Biochemist: The target is a bacterial four-helix bundle protein.

Target sequence: MTKLTPMSANSDKPFDLEERTAVFGEQVIDFAKEIPKNEVTKPLISQIVRSGTSVGANYVEADDAVSNKEFRNKIATCKKEARETKHWCRMIVRAAPEMREKAKPLWQEAKELHLIFAAIHRSRSE

Starting minibinder sequence: VEALIREYLRSTRKFGRLARDQSYAIRLSREAGDNEEDWRELERILERDKRAFADWSREMRAAIAEEARREAQ

A model of the two together, with the target as the first chain:
Amino acid sequence: MTKLTPMSANSDKPFDLEERTAVFGEQVIDFAKEIPKNEVTKPLISQIVRSGTSVGANYVEADDAVSNKEFRNKIATCKKEARETKHWCRMIVRAAPEMREKAKPLWQEAKELHLIFAAIHRSRSE
Amino acid sequence: VEALIREYLRSTRKFGRLARDQSYAIRLSREAGDNEEDWRELERILERDKRAFADWSREMRAAIAEEARREAQ
Repeated sequence: MTKLTPMSANSDKPFDLEERTAVFGEQVIDFAKEIPKNEVTKPLISQIVRSGTSVGANYVEADDAVSNKEFRNKIATCKKEARETKHWCRMIVRAAPEMREKAKPLWQEAKELHLIFAAIHRSRSE
Repeated sequence: VEALIREYLRSTRKFGRLARDQSYAIRLSREAGDNEEDWRELERILERDKRAFADWSREMRAAIAEEARREAQ
């Protein structure tokens, strides 16, 4: 049954945005668990977990929107949270440089998600 | 088999809308002379996702056909 997941066998990323953003949130959670905990990183961990998991949460709300205005507002939030997650990746690498290699794929995915949400938001302008 | 067909149609319609939104935004960005790096990256992302969707669509059609054959016994 897992072969029916909307993603190709030749792709690391689902083409279905709901699944893709859910996977992103899971990857952020896994990343956060590996960050060394100290007085500098603790607030950064909290921030990246919030922003990274909020992308998918807001996308699910956009998918359930009853109006174009509501949809656009939730997509704008998805866009904002994806860009913010990029920022927290940068902050975490500064605070814990050993996380650099693990942060790279998250940063790249957050960048891609930000571009996708910006496109959807712009397309739905009137 | 009905459940698989519904899932296939739903996912196909969702991806169609997503691809249309991205295609339109790429055209607007190119015509406006916006950041070329950004809309070229979005083009690459969209093309990758279209290929992934095509592969998935082929696999779903095969799964639907197989389930339909089993139910016809």

Structural biologist: All the structures and binding changes we discuss are computational predictions, not experimental observations.

Biochemist: Does binding rise after D21->N in the binder?

Structural biologist: No, it is predicted to fall. D21, on binder helix 1, lies against target I120, S123 and R124, with a hydrogen bond to S123 and a salt bridge to R124. Asparagine keeps only the S123 interactions. The two side chains are similar in size, so the negative charge probably matters. The starting design remains the parent.

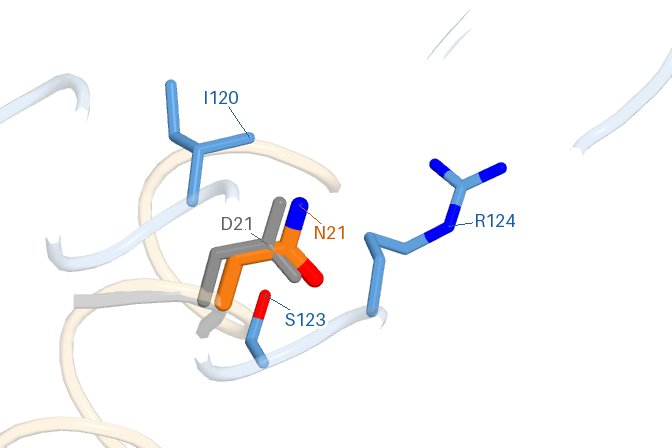
D21->N beside target I120, S123 and R124, with the old side chain gray, the new one orange and target residues blue. Only one of the repeated predictions is pictured each time, with dashes for its possible hydrogen bonds; the text follows the consensus of the predictions, so the two can differ.

Biochemist: Suppose I claim that E59->D makes a better binder than the parent. Do you agree?

Structural biologist: I disagree; the two are predicted to be about equal. E59, on binder helix 2, only grazes target A9, and the shorter aspartate has no lasting contact, so there seems little to lose. E59 stays.

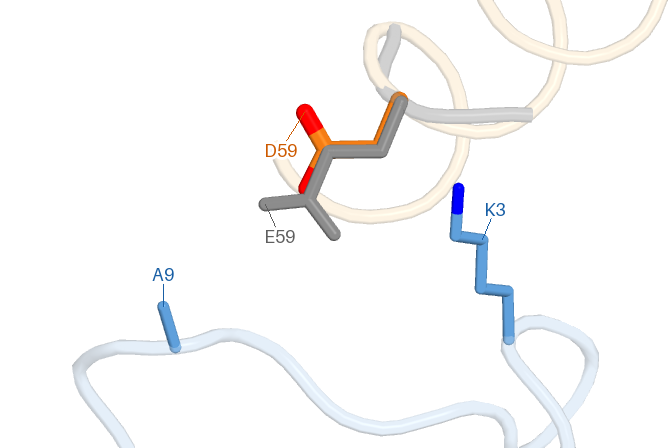
E59->D with target K3 and A9.

Biochemist: What does R44->E do to binding strength?

Structural biologist: Predicted strength is essentially unaffected. Neither residue at this helix 2 position steadily touches the target, which may be why reversing the charge is tolerated. The parent is unchanged.

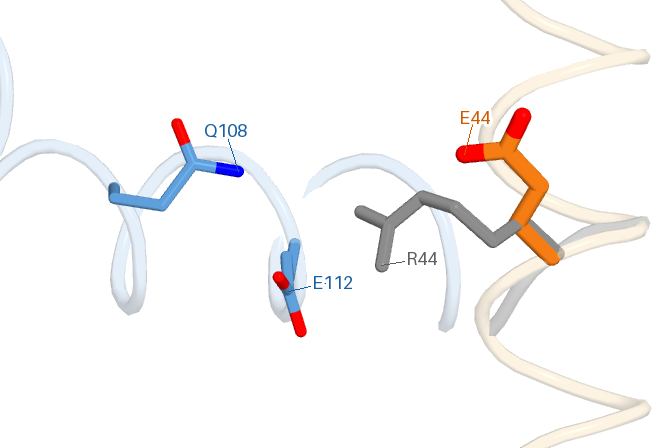
R44->E with target Q108 and E112.

Biochemist: Does the D49->V design outperform the parent?

Structural biologist: No, it is predicted to underperform badly. D49, on binder helix 2, forms a salt bridge with target R20, which valine cannot do. The valine design cannot be placed reliably on the target, though, so there are no new contacts to explain the size of the drop. It is set aside.

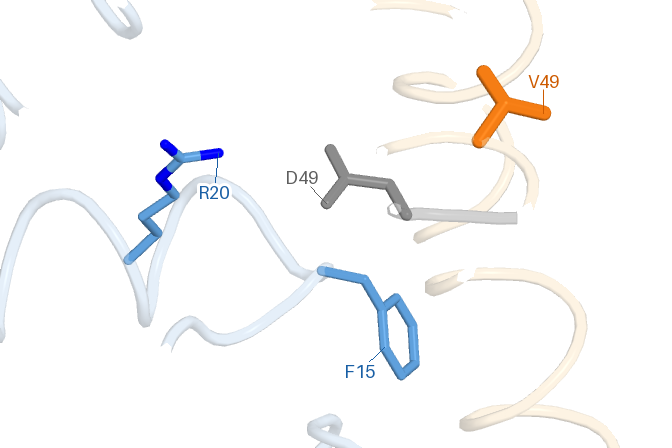
D49->V laid onto the parent's pose, with target F15 and R20.

Biochemist: With D49->W, is binding tightened or loosened?

Structural biologist: Tightened, by the look of the prediction. Tryptophan gives up the salt bridge but nestles against target P14, F15, L17 and I116 and hydrogen-bonds to the P14 backbone. Binder A52 and W56 also gain contacts with that target loop, although binder K14 loses its salt bridges to target D16 and E18. Given the valine result, hydrophobicity alone seems insufficient; the large ring's reach and its hydrogen bond probably count. This design becomes the parent.

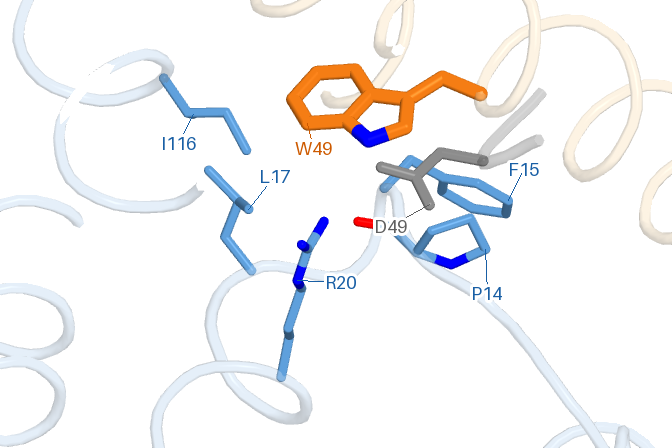
D49->W with target P14, F15, L17, R20 and I116.

Biochemist: Is binding diminished in the E41->L design?

Structural biologist: No, it is predicted to be enhanced. E41, on binder helix 2, touches target L115 and pairs with target K111, but sits near the target's negatively charged E112. Leucine packs against all three, and binder D38 picks up a salt bridge to K111. Replacing a repulsion with nonpolar contact plausibly explains the gain. L41 joins W49 in the parent.

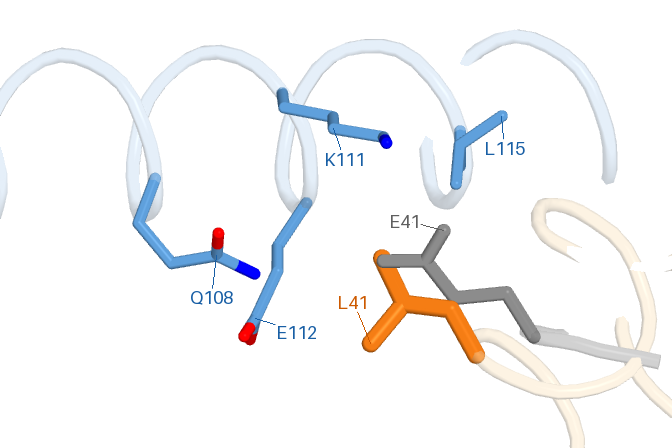
E41->L with target Q108, K111, E112 and L115.

Biochemist: Does binding rise after D38->E?

Structural biologist: No, computed binding falls. D38, on binder helix 2, rests on target L115 and pairs with target K111. Glutamate keeps the L115 contact but loses the salt bridge despite having the same charge, which suggests that the extra length fits poorly. D38 stays.

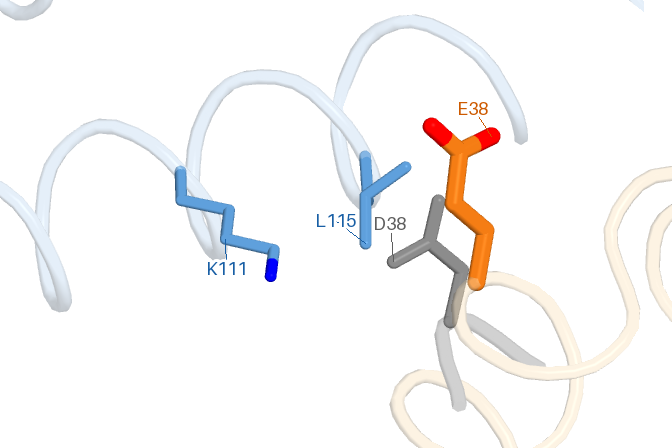
D38->E with target K111 and L115.

Biochemist: My next claim is that L41->Q binds better than the parent. Agree or disagree?

Structural biologist: Disagree; it is predicted to bind far worse. Of leucine's contacts with target K111, E112 and L115, glutamine retains only the last. The binder also shifts, its D38 losing target K111 and its D21 losing target I120. Simply removing the original negative charge is apparently not enough, and this position seems to need a nonpolar side chain. L41 is kept.

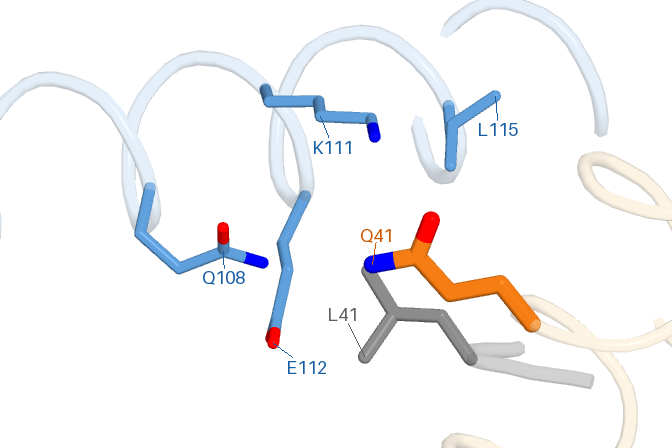
L41->Q with target Q108, K111, E112 and L115.

Biochemist: What is the impact of Q22->L on binding strength?

Structural biologist: Predicted strength increases. In the parent, Q22 on helix 1 hydrogen-bonds to the backbone of target I116. Leucine instead sits against target A119. Covering that small nonpolar residue seems to be worth more than the hydrogen bond, even though binder D38 loses its salt bridge to target K111 and binder L42 loses touch with I116. The parent now carries L22, L41 and W49.

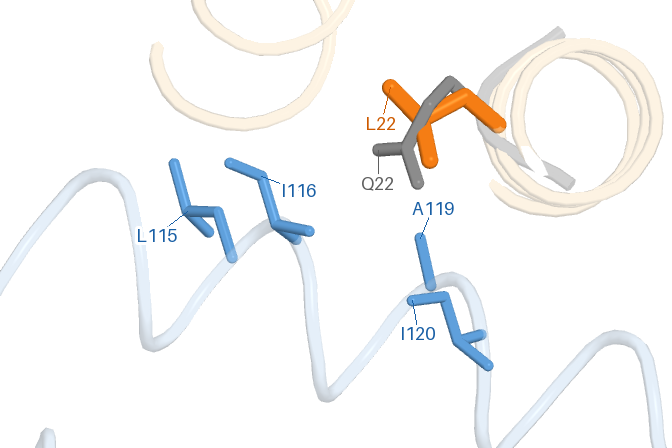
Q22->L with target L115, I116, A119 and I120.

Biochemist: Does the design with binder F15->N outperform that parent?

Structural biologist: No, it underperforms in the prediction. The binder's F15, on helix 1, packs against the target's own F15, whereas asparagine only brushes that ring and target D16. Binder W49 and A52 also lose their hold on target P14, so the phenylalanine may help seat the target loop against its other partners. The substitution is dropped.

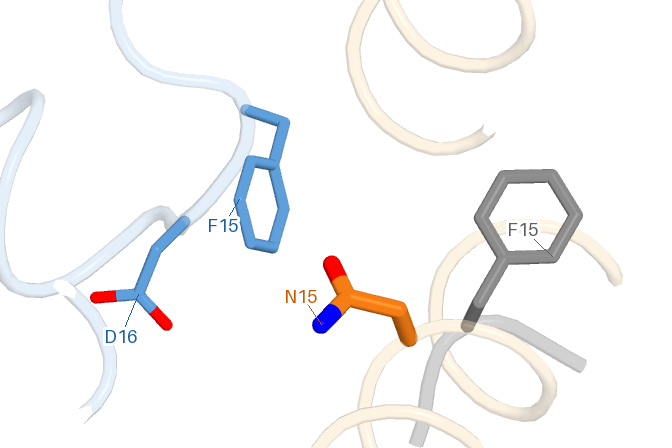
Binder F15->N with target F15 and D16.

Biochemist: Does L18->A tighten or loosen binding?

Structural biologist: It loosens it, as modelled. L18, on binder helix 1, spans target L17 and I120, while alanine makes no stable contact. The salt bridge from binder K14 to target D63 also disappears. A methyl group is probably too small to cover this hydrophobic patch. The parent keeps L18.

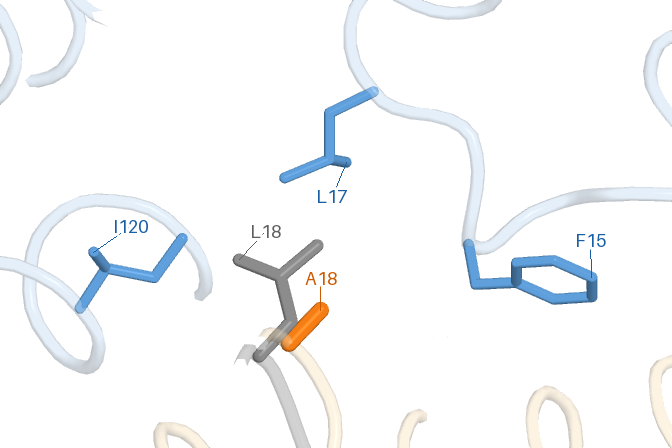
L18->A with target F15, L17 and I120.

Biochemist: Is binding diminished with L28->D?

Structural biologist: No, predicted binding is about the same. L28, on binder helix 1, leans on target R122. Aspartate hardly reaches it and forms no salt bridge despite the opposite charge, and binder Y24 loses contact with target S123. These packing contacts appear to contribute little. With no gain, L28 stays.

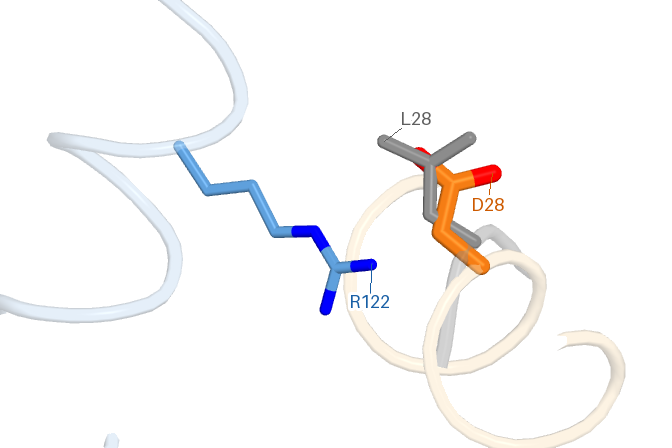
L28->D with target R122.

Biochemist: Does binding rise after F53->W?

Structural biologist: No, it stays flat in the prediction. Either aromatic ring at this helix 2 position meets target F15, and the larger one finds no additional partner. Phenylalanine seems sufficient and is retained.

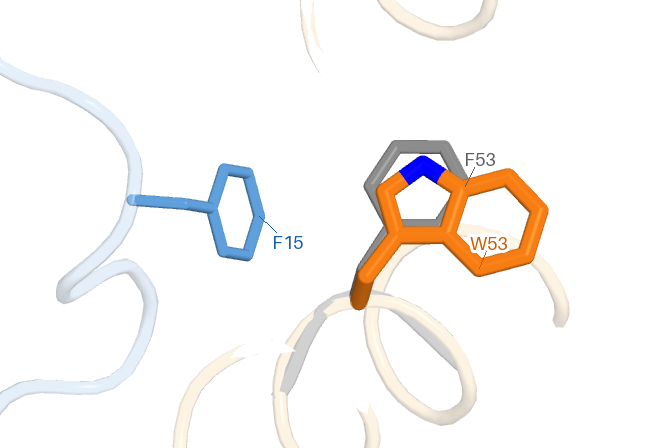
F53->W with target F15.

Biochemist: Say I claim that W56->I improves on the parent. Do you agree?

Structural biologist: I disagree; expected binding is about equal. W56, on binder helix 2, touches target K13 and F15, while isoleucine touches only K13. Perhaps binder F15, W49, A52 and F53 already cover the target's ring well enough. The parent keeps W56.

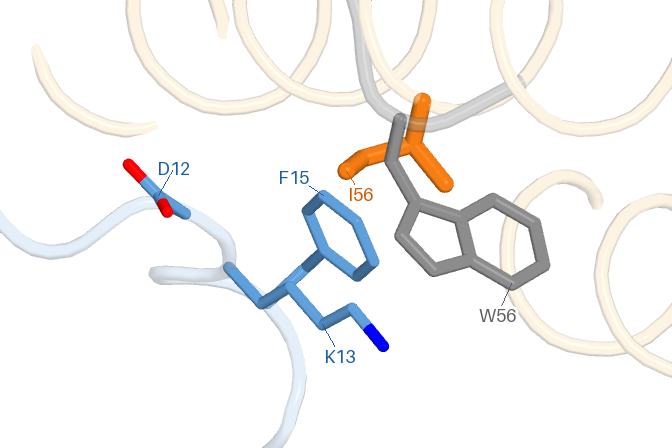
W56->I with target D12, K13 and F15.

Biochemist: How does D38->A affect binding strength?

Structural biologist: Predicted strength decreases sharply. In this parent, D38 simply lies against target L115, without the salt bridge to target K111, and the alanine design yields no trustworthy bound arrangement. That modest contact does not explain so large a loss. Since glutamate also fares worse, aspartate's combination of length and charge may matter. D38 stays.

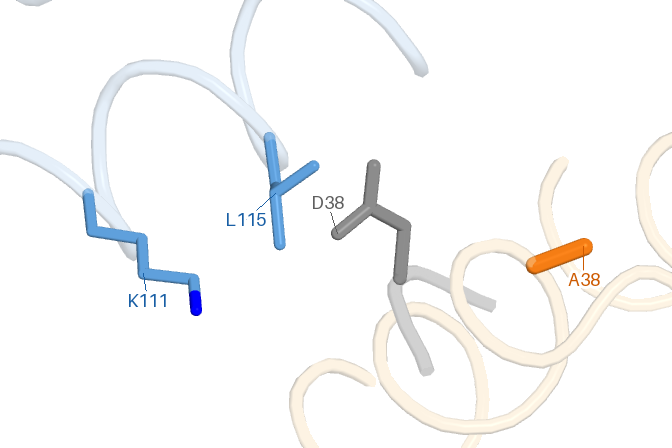
D38->A laid onto the parent's pose, with target K111 and L115.

Biochemist: Does the L41->I design outperform the parent?

Structural biologist: No, they are predicted to perform alike. Leucine here contacts target K111 and L115, and isoleucine only L115. Glutamine also keeps only L115, yet does far worse against its own parent, so nonpolar character probably matters more than the exact contacts. L41 is retained.

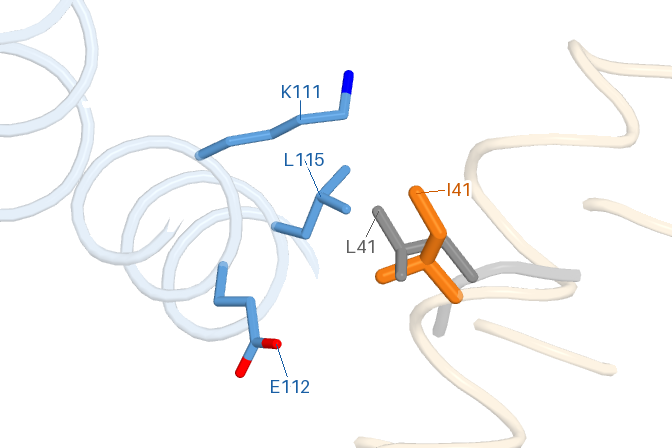
L41->I with target K111, E112 and L115.

Biochemist: Which design ranks best overall?

Structural biologist: The one combining Q22->L, E41->L and D49->W. It is predicted to bind far better than the starting design, and its interface is modelled with confidence.

Its sequence is: VEALIREYLRSTRKFGRLARDLSYAIRLSREAGDNEEDWRLLERILERWKRAFADWSREMRAAIAEEARREAQ

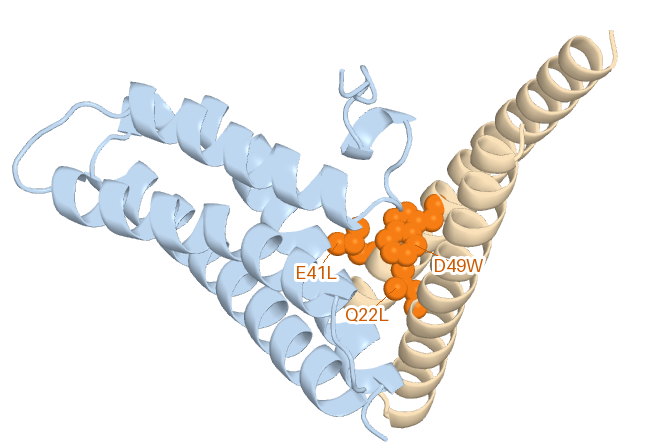
The whole final complex, with the target pale blue, the binder pale orange and the side chains that differ from the start as orange spheres.

Biochemist: So what does this target want from a binder?

Structural biologist: The predictions favor substantial hydrophobic side chains over target P14, F15, L17, I116 and I120. On the binder, that means tryptophan at 49, which also hydrogen-bonds to the target loop's backbone, supported by phenylalanine at 15 and leucine at 18. They also favor leucine at 22 against target A119, and leucine or isoleucine at 41 against target L115. Two binder aspartates are best kept: D21, which engages target S123 and R124, and D38, beside target L115, although the reason for its importance is less clear.

Binder positions 28, 44, 53, 56 and 59 tolerate the substitutions tried, without predicted benefit. The choices to avoid, on these predictions, are valine at 49, polar residues at 15 or 41, a truncated side chain at 18, loss of the charge at 21, and either lengthening or trimming the aspartate at 38.